# Mutations in a minibinder against a DUF6036 domain-containing protein

The target is a DUF6036 domain-containing protein from Pseudomonadota.

Target sequence: MKLVELCMKLNEHKVSYAIVGGHAVALHGAIRGTVDFDFIIKWTKANLLRAERALNDLGLVPRQPITAEDLFSYKDEYERNKNLKAWNFVNLKNPLEQVDLVIIWDLAGMKAETIKIQGISIRILSIDDLIRTKEGTGRQQDIEDVKALTRISHQNLLKNG

Starting binder sequence: SNRTKDEWLKLITKKMFKQLKKRSKRIAKVVPKDSNEKQVLAALKKHLEPFKEFFVIFLSEKKKKEVIKEFEKNLKKYAKEIAAALKAQ

This is the structural model for those sequences.
């Protein structure tokens, strides 16, 4: 499963999403490898249902017994009481194929950018919001990602200013 | 809606057992065709441990033992049904 194929399916189902995590860092121009697929989505019932259907069409199922309706109805309970940070989908036939829908952030309160890869429109989280998702985690990779993204953000400001 | 925690737990319990059945059928499609009942049960336990772990976090200690027992009973039932279906193929 490739990132572009995943985004094509999300687009096909009209999901409001943005790529985050290591792929987003790489797409902004940093040297960064990852096998993880991480997305933020708009927090509406309709969009959660569309995301669920899109991932199901790819043969991915929730690892936990959480439907889109459950998640929409009880997001705060899942986050506050159980420290649930992502709605994980897995291919039962190939468990290395996984997709995380990060639920602790809502795309509606964030900015996404559209880029084209192989003729397909793909949405990525803005540099500033991507830095916000990585600050304060304490993980070494996130610290390195923030440094790289900050350099790229400053370079972009200098080019435009 | 303004569901109480108890109302939510009842709803989620019912949905969990429905999802358990549905997911067990999907797992049956990814086990080897020559799997016996013991092997199917092991696969169900492995793939469905996140269901058990996720749900028991929400339960009181009183309810936890009852739900775990019901969960394991259903896995044994589905393993038997799946193994029989594989053999009939």

All structures and binding outcomes described here are computed predictions, and none comes from an experiment.

## Trial 1: R23K

R23K is predicted to diminish binding relative to the starting design, which serves as the template until a variant improves on it. R23, in binder helix 1, lies against target V61 and hydrogen-bonds to the backbone of target P62. The variant cannot be placed reliably on the target. Lysine keeps the positive charge, so arginine's reach and guanidinium group probably matter here.

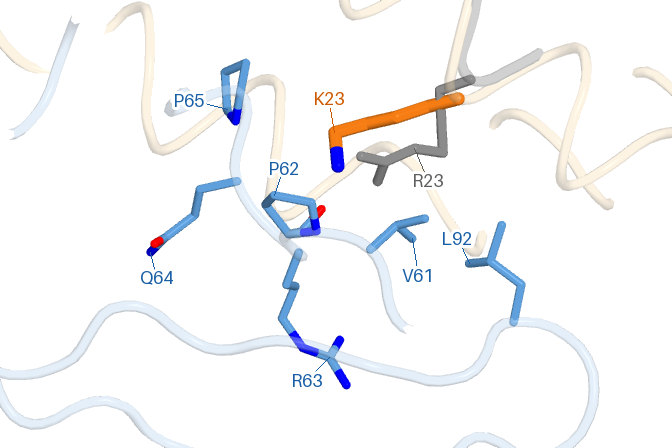
R23K overlaid on the template's pose, with the old side chain in gray, the new one in orange and target residues, including V61, P62 and L92, in blue. Dashes in these pictures mark polar contacts in a single prediction; only those that persist from model to model count as bonds in the text.

## Trial 2: K15E/F54Q

With K15E/F54Q, the modelled interaction gets weaker. In the template, K15 of helix 1 forms a salt bridge with target D70, while F54 of helix 2 rests against target Q64, P65, I66 and Y78. No dependable binding mode emerges for the variant. Glutamate could repel D70 and glutamine gives up an aromatic surface, but their effects cannot be separated.

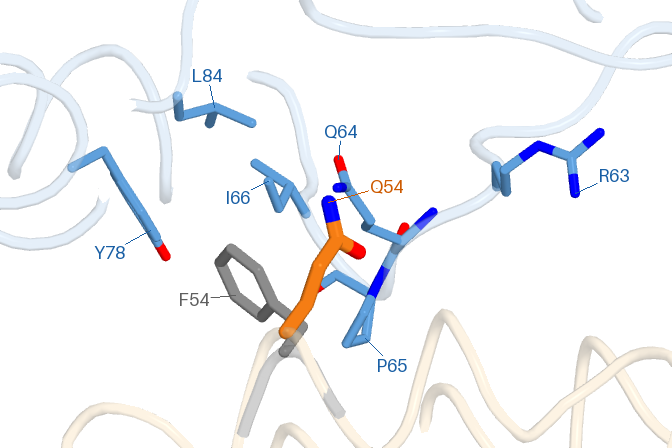
F54Q overlaid on the template's pose, near target Q64, P65, I66 and Y78.

## Trial 3: R23L

R23L is expected to reduce affinity. Leucine might suit the nonpolar target V61, but its side chain cannot replace arginine's hydrogen bond to the target P62 backbone, and the binder's placement becomes uncertain. Together with R23K, this suggests that neither charge nor hydrophobicity alone is enough.

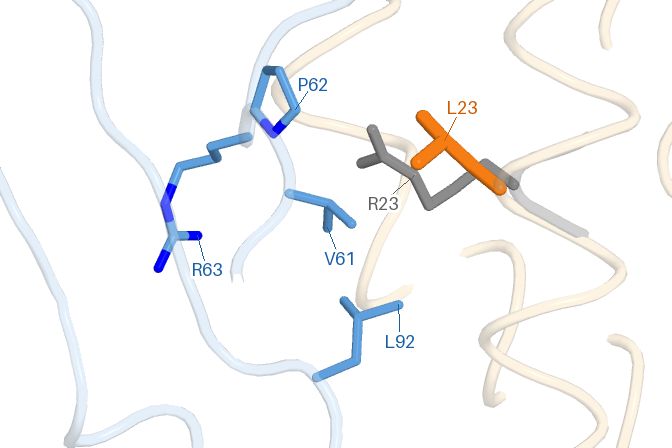
R23L overlaid on the template's pose, beside target V61, P62, R63 and L92.

## Trial 4: F51Q

The modelled interaction weakens with F51Q. Binder F51, in helix 2, sits against target Q64 and P65, whereas the glutamine variant has no well-defined position on the target. Aromatic rings pair favorably with proline, and a flexible amide is probably a poor substitute.

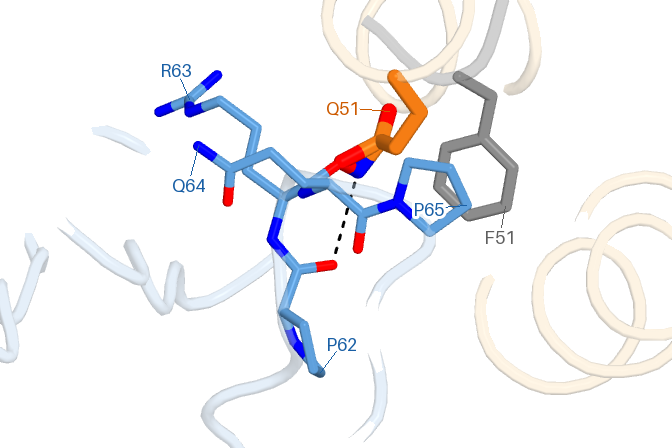
F51Q with target P62, R63, Q64 and P65.

## Trial 5: F51E

F51E is also predicted to diminish binding. The ring that meets target Q64 and P65 is removed, and the resulting complex is too uncertain to interpret. Although target R63 is nearby, any attraction to it apparently fails to offset the lost packing and the cost of partly burying a charge.

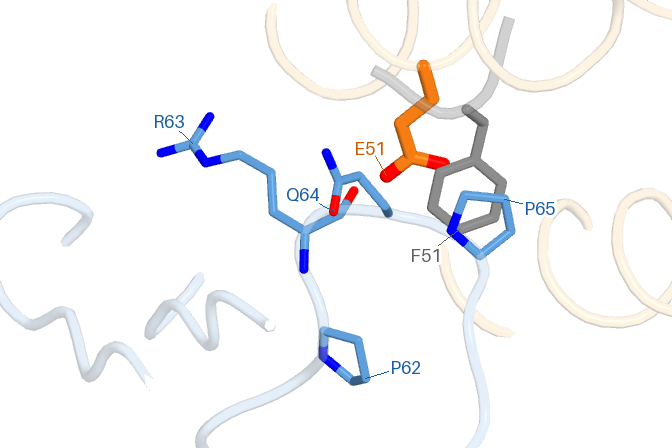
F51E overlaid on the template's pose, along target P62 to P65.

## Trial 6: H47K

Affinity is expected to fall with H47K, so the starting design remains the template. H47, in binder helix 2, contacts target L92. The variant yields no trustworthy arrangement to inspect, but a compact ring may cover this leucine better than a flexible, charged chain does.

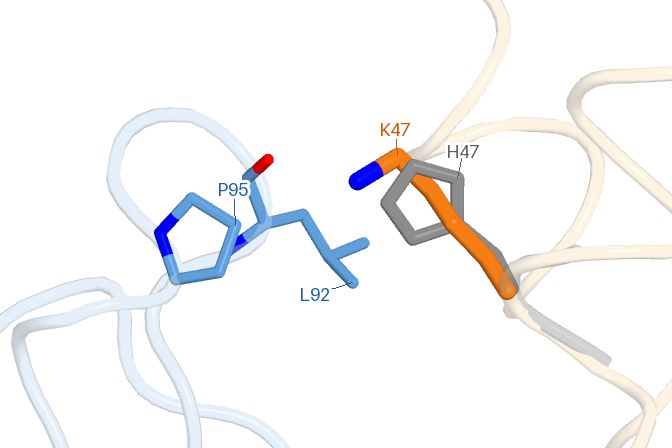
H47K overlaid on the template's pose, near target L92 and P95.

## Trial 7: F55M

F55M is predicted to boost binding greatly, and the variant becomes the template. F55, in binder helix 2, makes no persistent target contact, whereas M55 forms a backbone hydrogen bond with target K82. Contacts also appear along helix 1, where binder K5, W8 and Q19 meet target N81, K82 and T67, respectively. These scattered gains suggest an indirect effect, with the more flexible methionine letting both helices settle closer to the target.

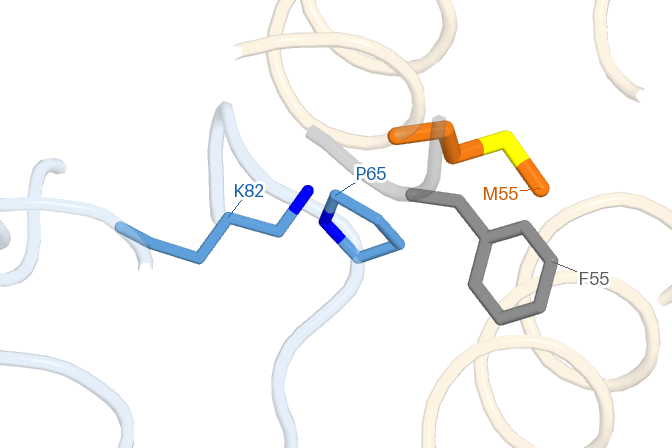
F55M with target P65 and K82.

## Trial 8: M16S/R26Q

With M16S/R26Q, the modelled interaction gets stronger, and both helix 1 mutations are carried forward. S16 keeps methionine's contact with target P65. R26 lies against target V61, whereas Q26 only grazes target V61 and L92. Binder R23 gains contact with target L92, and binder K15 loses its packing against target D70 while retaining the salt bridge. Smaller side chains may ease the fit of the helix, but neither mutation can be credited alone.

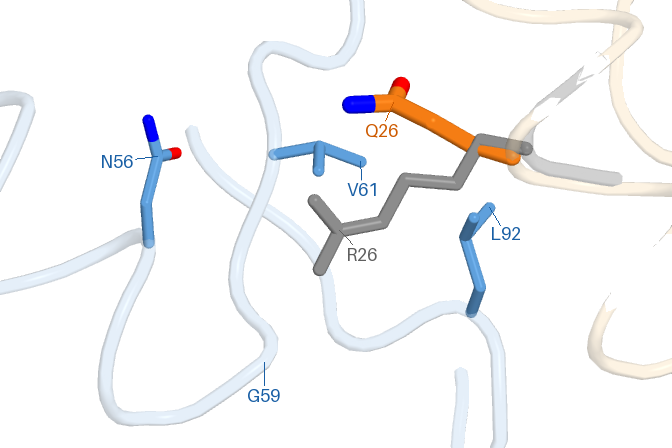
R26Q with target N56, G59, V61 and L92.

## Trial 9: W8Q

W8Q is expected to reduce affinity. W8, in binder helix 1, spreads across Y74, E77, Y78, N81 and K82 of a target helix. Q8 retains only the contact with E77 and hydrogen-bonds to N81. Binder L9, I12 and K15 pick up contacts along that helix, while binder I27 loses target L92. The rearrangement apparently cannot replace the broad indole surface.

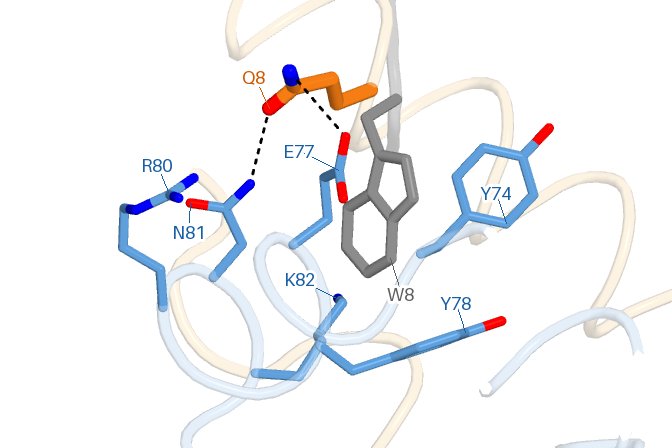
W8Q among target Y74, E77, Y78, N81 and K82.

## Trial 10: L11G/F54K

The modelled interaction becomes much weaker with L11G/F54K. In the template, L11 touches target Y74, and F54 contacts target Q64, P65, I66, Y78 and K82, with a backbone hydrogen bond to K82. The variant finds no convincing placement. Glycine removes a nonpolar side chain and may loosen helix 1, while lysine brings charge to a largely nonpolar patch. Either or both could be responsible.

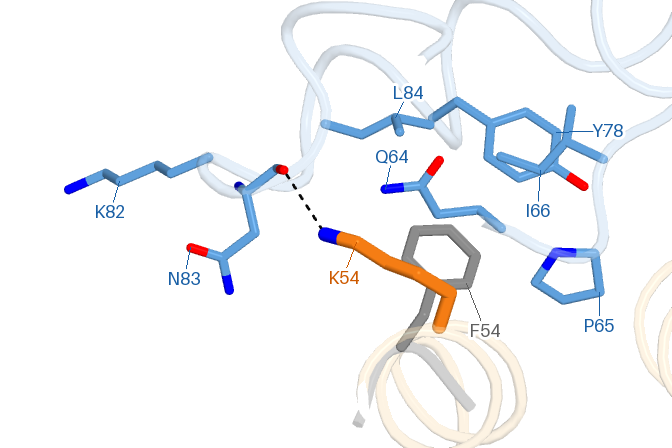
F54K among target P65, I66, Y78, K82 and L84.

## Trial 11: Q19A/R23P

Q19A/R23P is predicted to diminish binding sharply. Binder Q19 rests on target P65 and T67, and binder R23 contacts target V61, P62 and L92 while hydrogen-bonding to the P62 backbone. The variant's contacts cannot be assigned with confidence. Both replacements have less reach, and proline is likely to distort helix 1, although this trial does not isolate its effect.

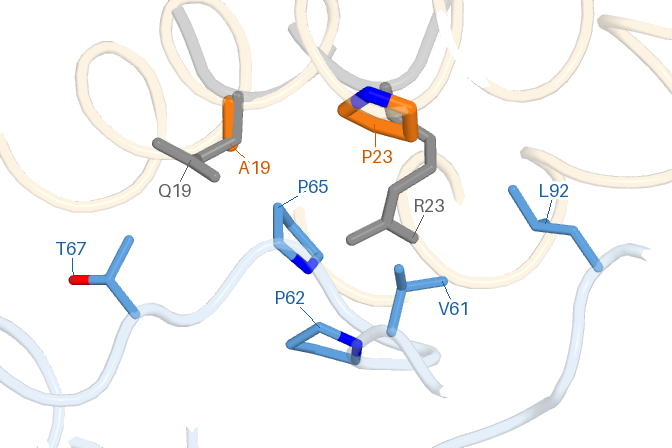
Q19A/R23P overlaid on the template's pose, with target V61, P62, P65, T67 and L92.

## Trial 12: F51V

A large reduction in affinity is expected from F51V. The template's F51 lies along target R63, Q64 and P65, and with valine the binding geometry is unresolved. Valine is nonpolar but short and less suited to a helix, so hydrophobicity alone seems insufficient at this position.

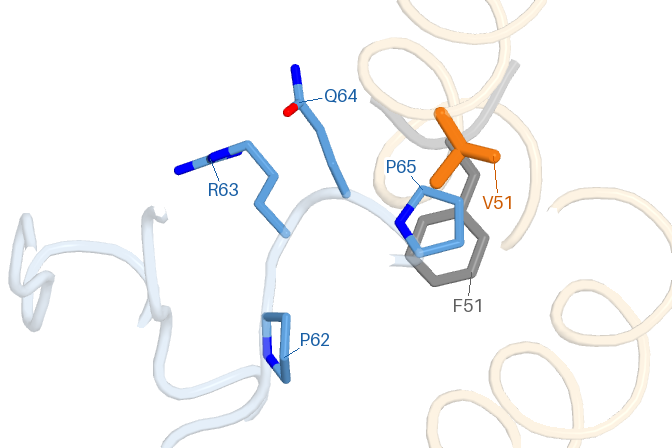
F51V beside target P62, R63, Q64 and P65.

## Trial 13: S1H/K15N

S1H/K15N weakens the modelled interaction. Neither serine nor histidine at the binder's N terminus engages the target consistently. N15 forms a hydrogen bond with target D70 in place of lysine's salt bridge. Binder F58 gains target N81, but binder I27 loses target L92, and the backbone hydrogen bond between binder M55 and target K82 disappears. The missing charge pair is a plausible cause, though S1H is not ruled out.

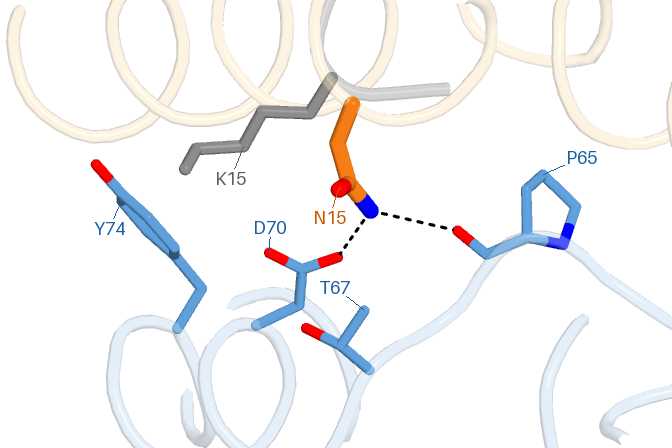
K15N with target P65, T67, D70 and Y74.

## Trial 14: R3I/I12F

R3I/I12F is expected to reduce affinity substantially. In helix 1 of the template, R3 only brushes target Y74, and I12 sits against target Y78. No reliable complex is obtained for the variant. Phenylalanine may overcrowd the space beside these tyrosines, but the loss of arginine could also contribute.

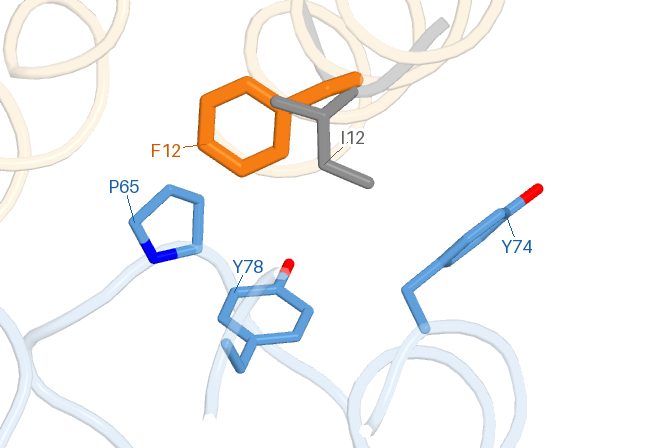
I12F with target P65, Y74 and Y78.

## Trial 15: F51N

With F51N, binding is predicted to diminish markedly. The short, polar asparagine replaces the ring that covers target R63, Q64 and P65, leaving the binder's orientation in doubt. Glutamine, glutamate and valine also fall short here, which points to a preference for a large, flat, nonpolar side chain.

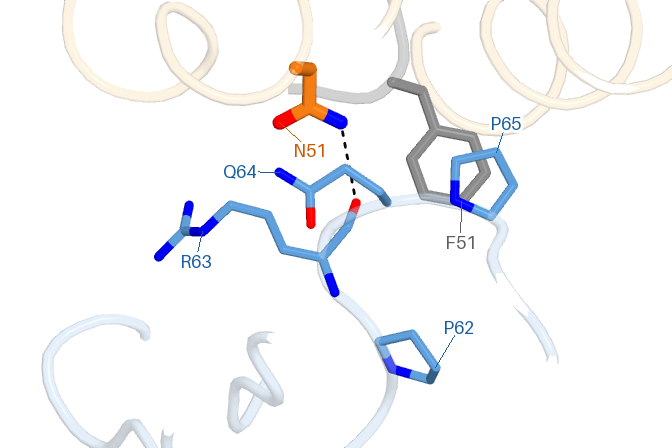
F51N along target P62 to P65.

## Trial 16: F54W

F54W leaves predicted affinity essentially unchanged, and the template keeps phenylalanine. W54 preserves the contacts with target Q64, P65, I66, Y78 and K82, including the backbone hydrogen bond, and extends to target L84. Binder K15 also regains its packing against target D70. The site appears to accept a larger aromatic ring, but the added contacts bring no evident advantage.

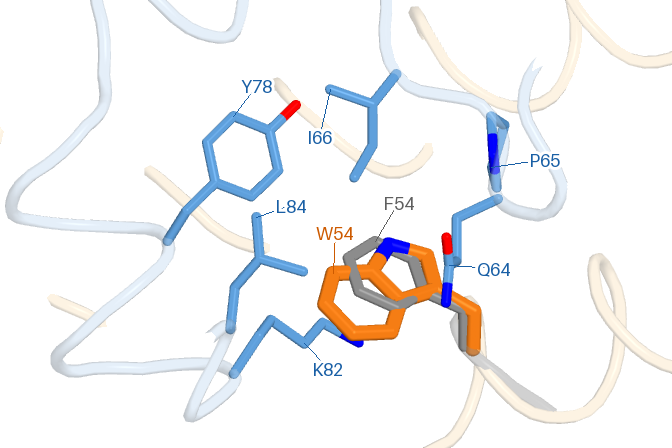
F54W among target Q64, P65, I66, Y78, K82 and L84.

## Trial 17: F58G

F58G is expected to enhance affinity and joins the template. F58, in the binder loop after helix 2, leans on target K82 and N83, whereas G58 makes only a glancing contact with target N81. Meanwhile, binder F54 reaches target L84, and binder K15 packs against target D70. Removing the ring, or freeing the loop backbone, may let the rest of the interface seat better.

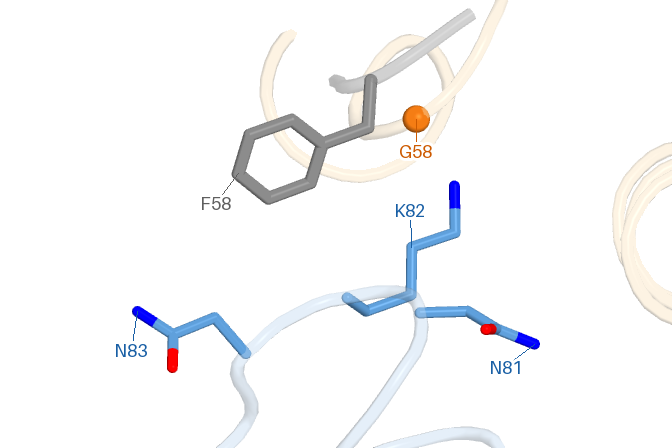
F58G with target N81, K82 and N83.

## Trial 18: E49A

The modelled interaction stays about the same with E49A, and the mutation is not retained. Neither glutamate nor alanine at this position in binder helix 2 makes a lasting target contact. Both suit a helix, which is consistent with the neutral result.

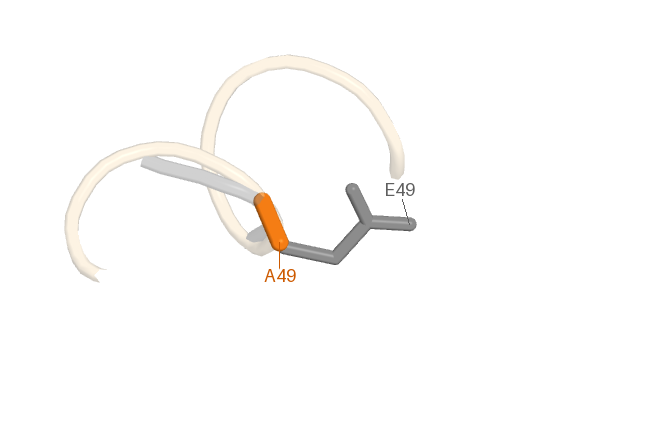
E49A, with no target residue close enough to be drawn.

## M16S/R26Q/F55M/F58G and the target's preferences

The best design overall is the trial 17 variant, which carries M16S/R26Q/F55M/F58G. It is predicted to bind far more strongly than the starting design, and its interface is modelled with confidence.

Final binder sequence: SNRTKDEWLKLITKKSFKQLKKRSKQIAKVVPKDSNEKQVLAALKKHLEPFKEFMVIGLSEKKKKEVIKEFEKNLKKYAKEIAAALKAQ

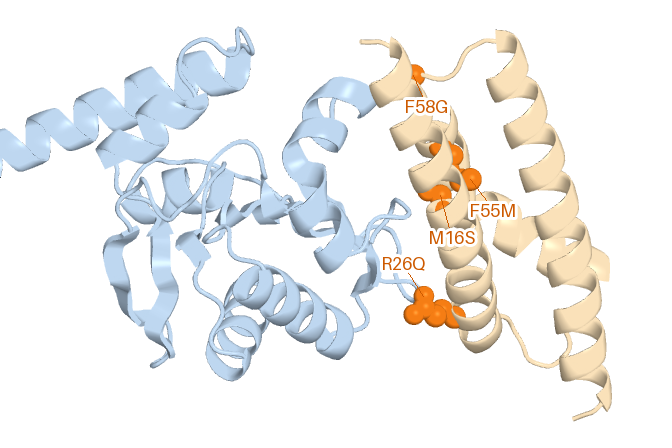
The whole final complex, with the target in pale blue, the binder in pale orange and the side chains that differ from the start as orange spheres.

The predictions favor a binder that lays aromatic side chains over the target's R63 to I66 loop and its Y74 to K82 helix. Binder F51 covers the loop, W8 covers the helix, and F54 bridges the two, with tryptophan an equivalent choice at that position. Binder L11 and I12 add aliphatic packing beside the target's tyrosines, and I27, V30 and H47 gather around target L92.

Among polar contacts, the predictions favor arginine at binder position 23, bonded to the target P62 backbone, and probably lysine at position 15, opposite target D70. Near target K82, which forms backbone hydrogen bonds with binder M55 and I57, they prefer methionine at 55 and glycine at 58 to phenylalanine. The smaller S16 and Q26 are favored as a pair.

The changes to avoid in the binder, according to these models, are small or polar replacements for F51, glutamine for W8, and lysine for H47, along with lysine or leucine for R23. Polar residues at 54, loss of the positive charge at 15, extra bulk at 12, and glycine or proline within helix 1 also look unfavorable, although that evidence comes only from paired mutations.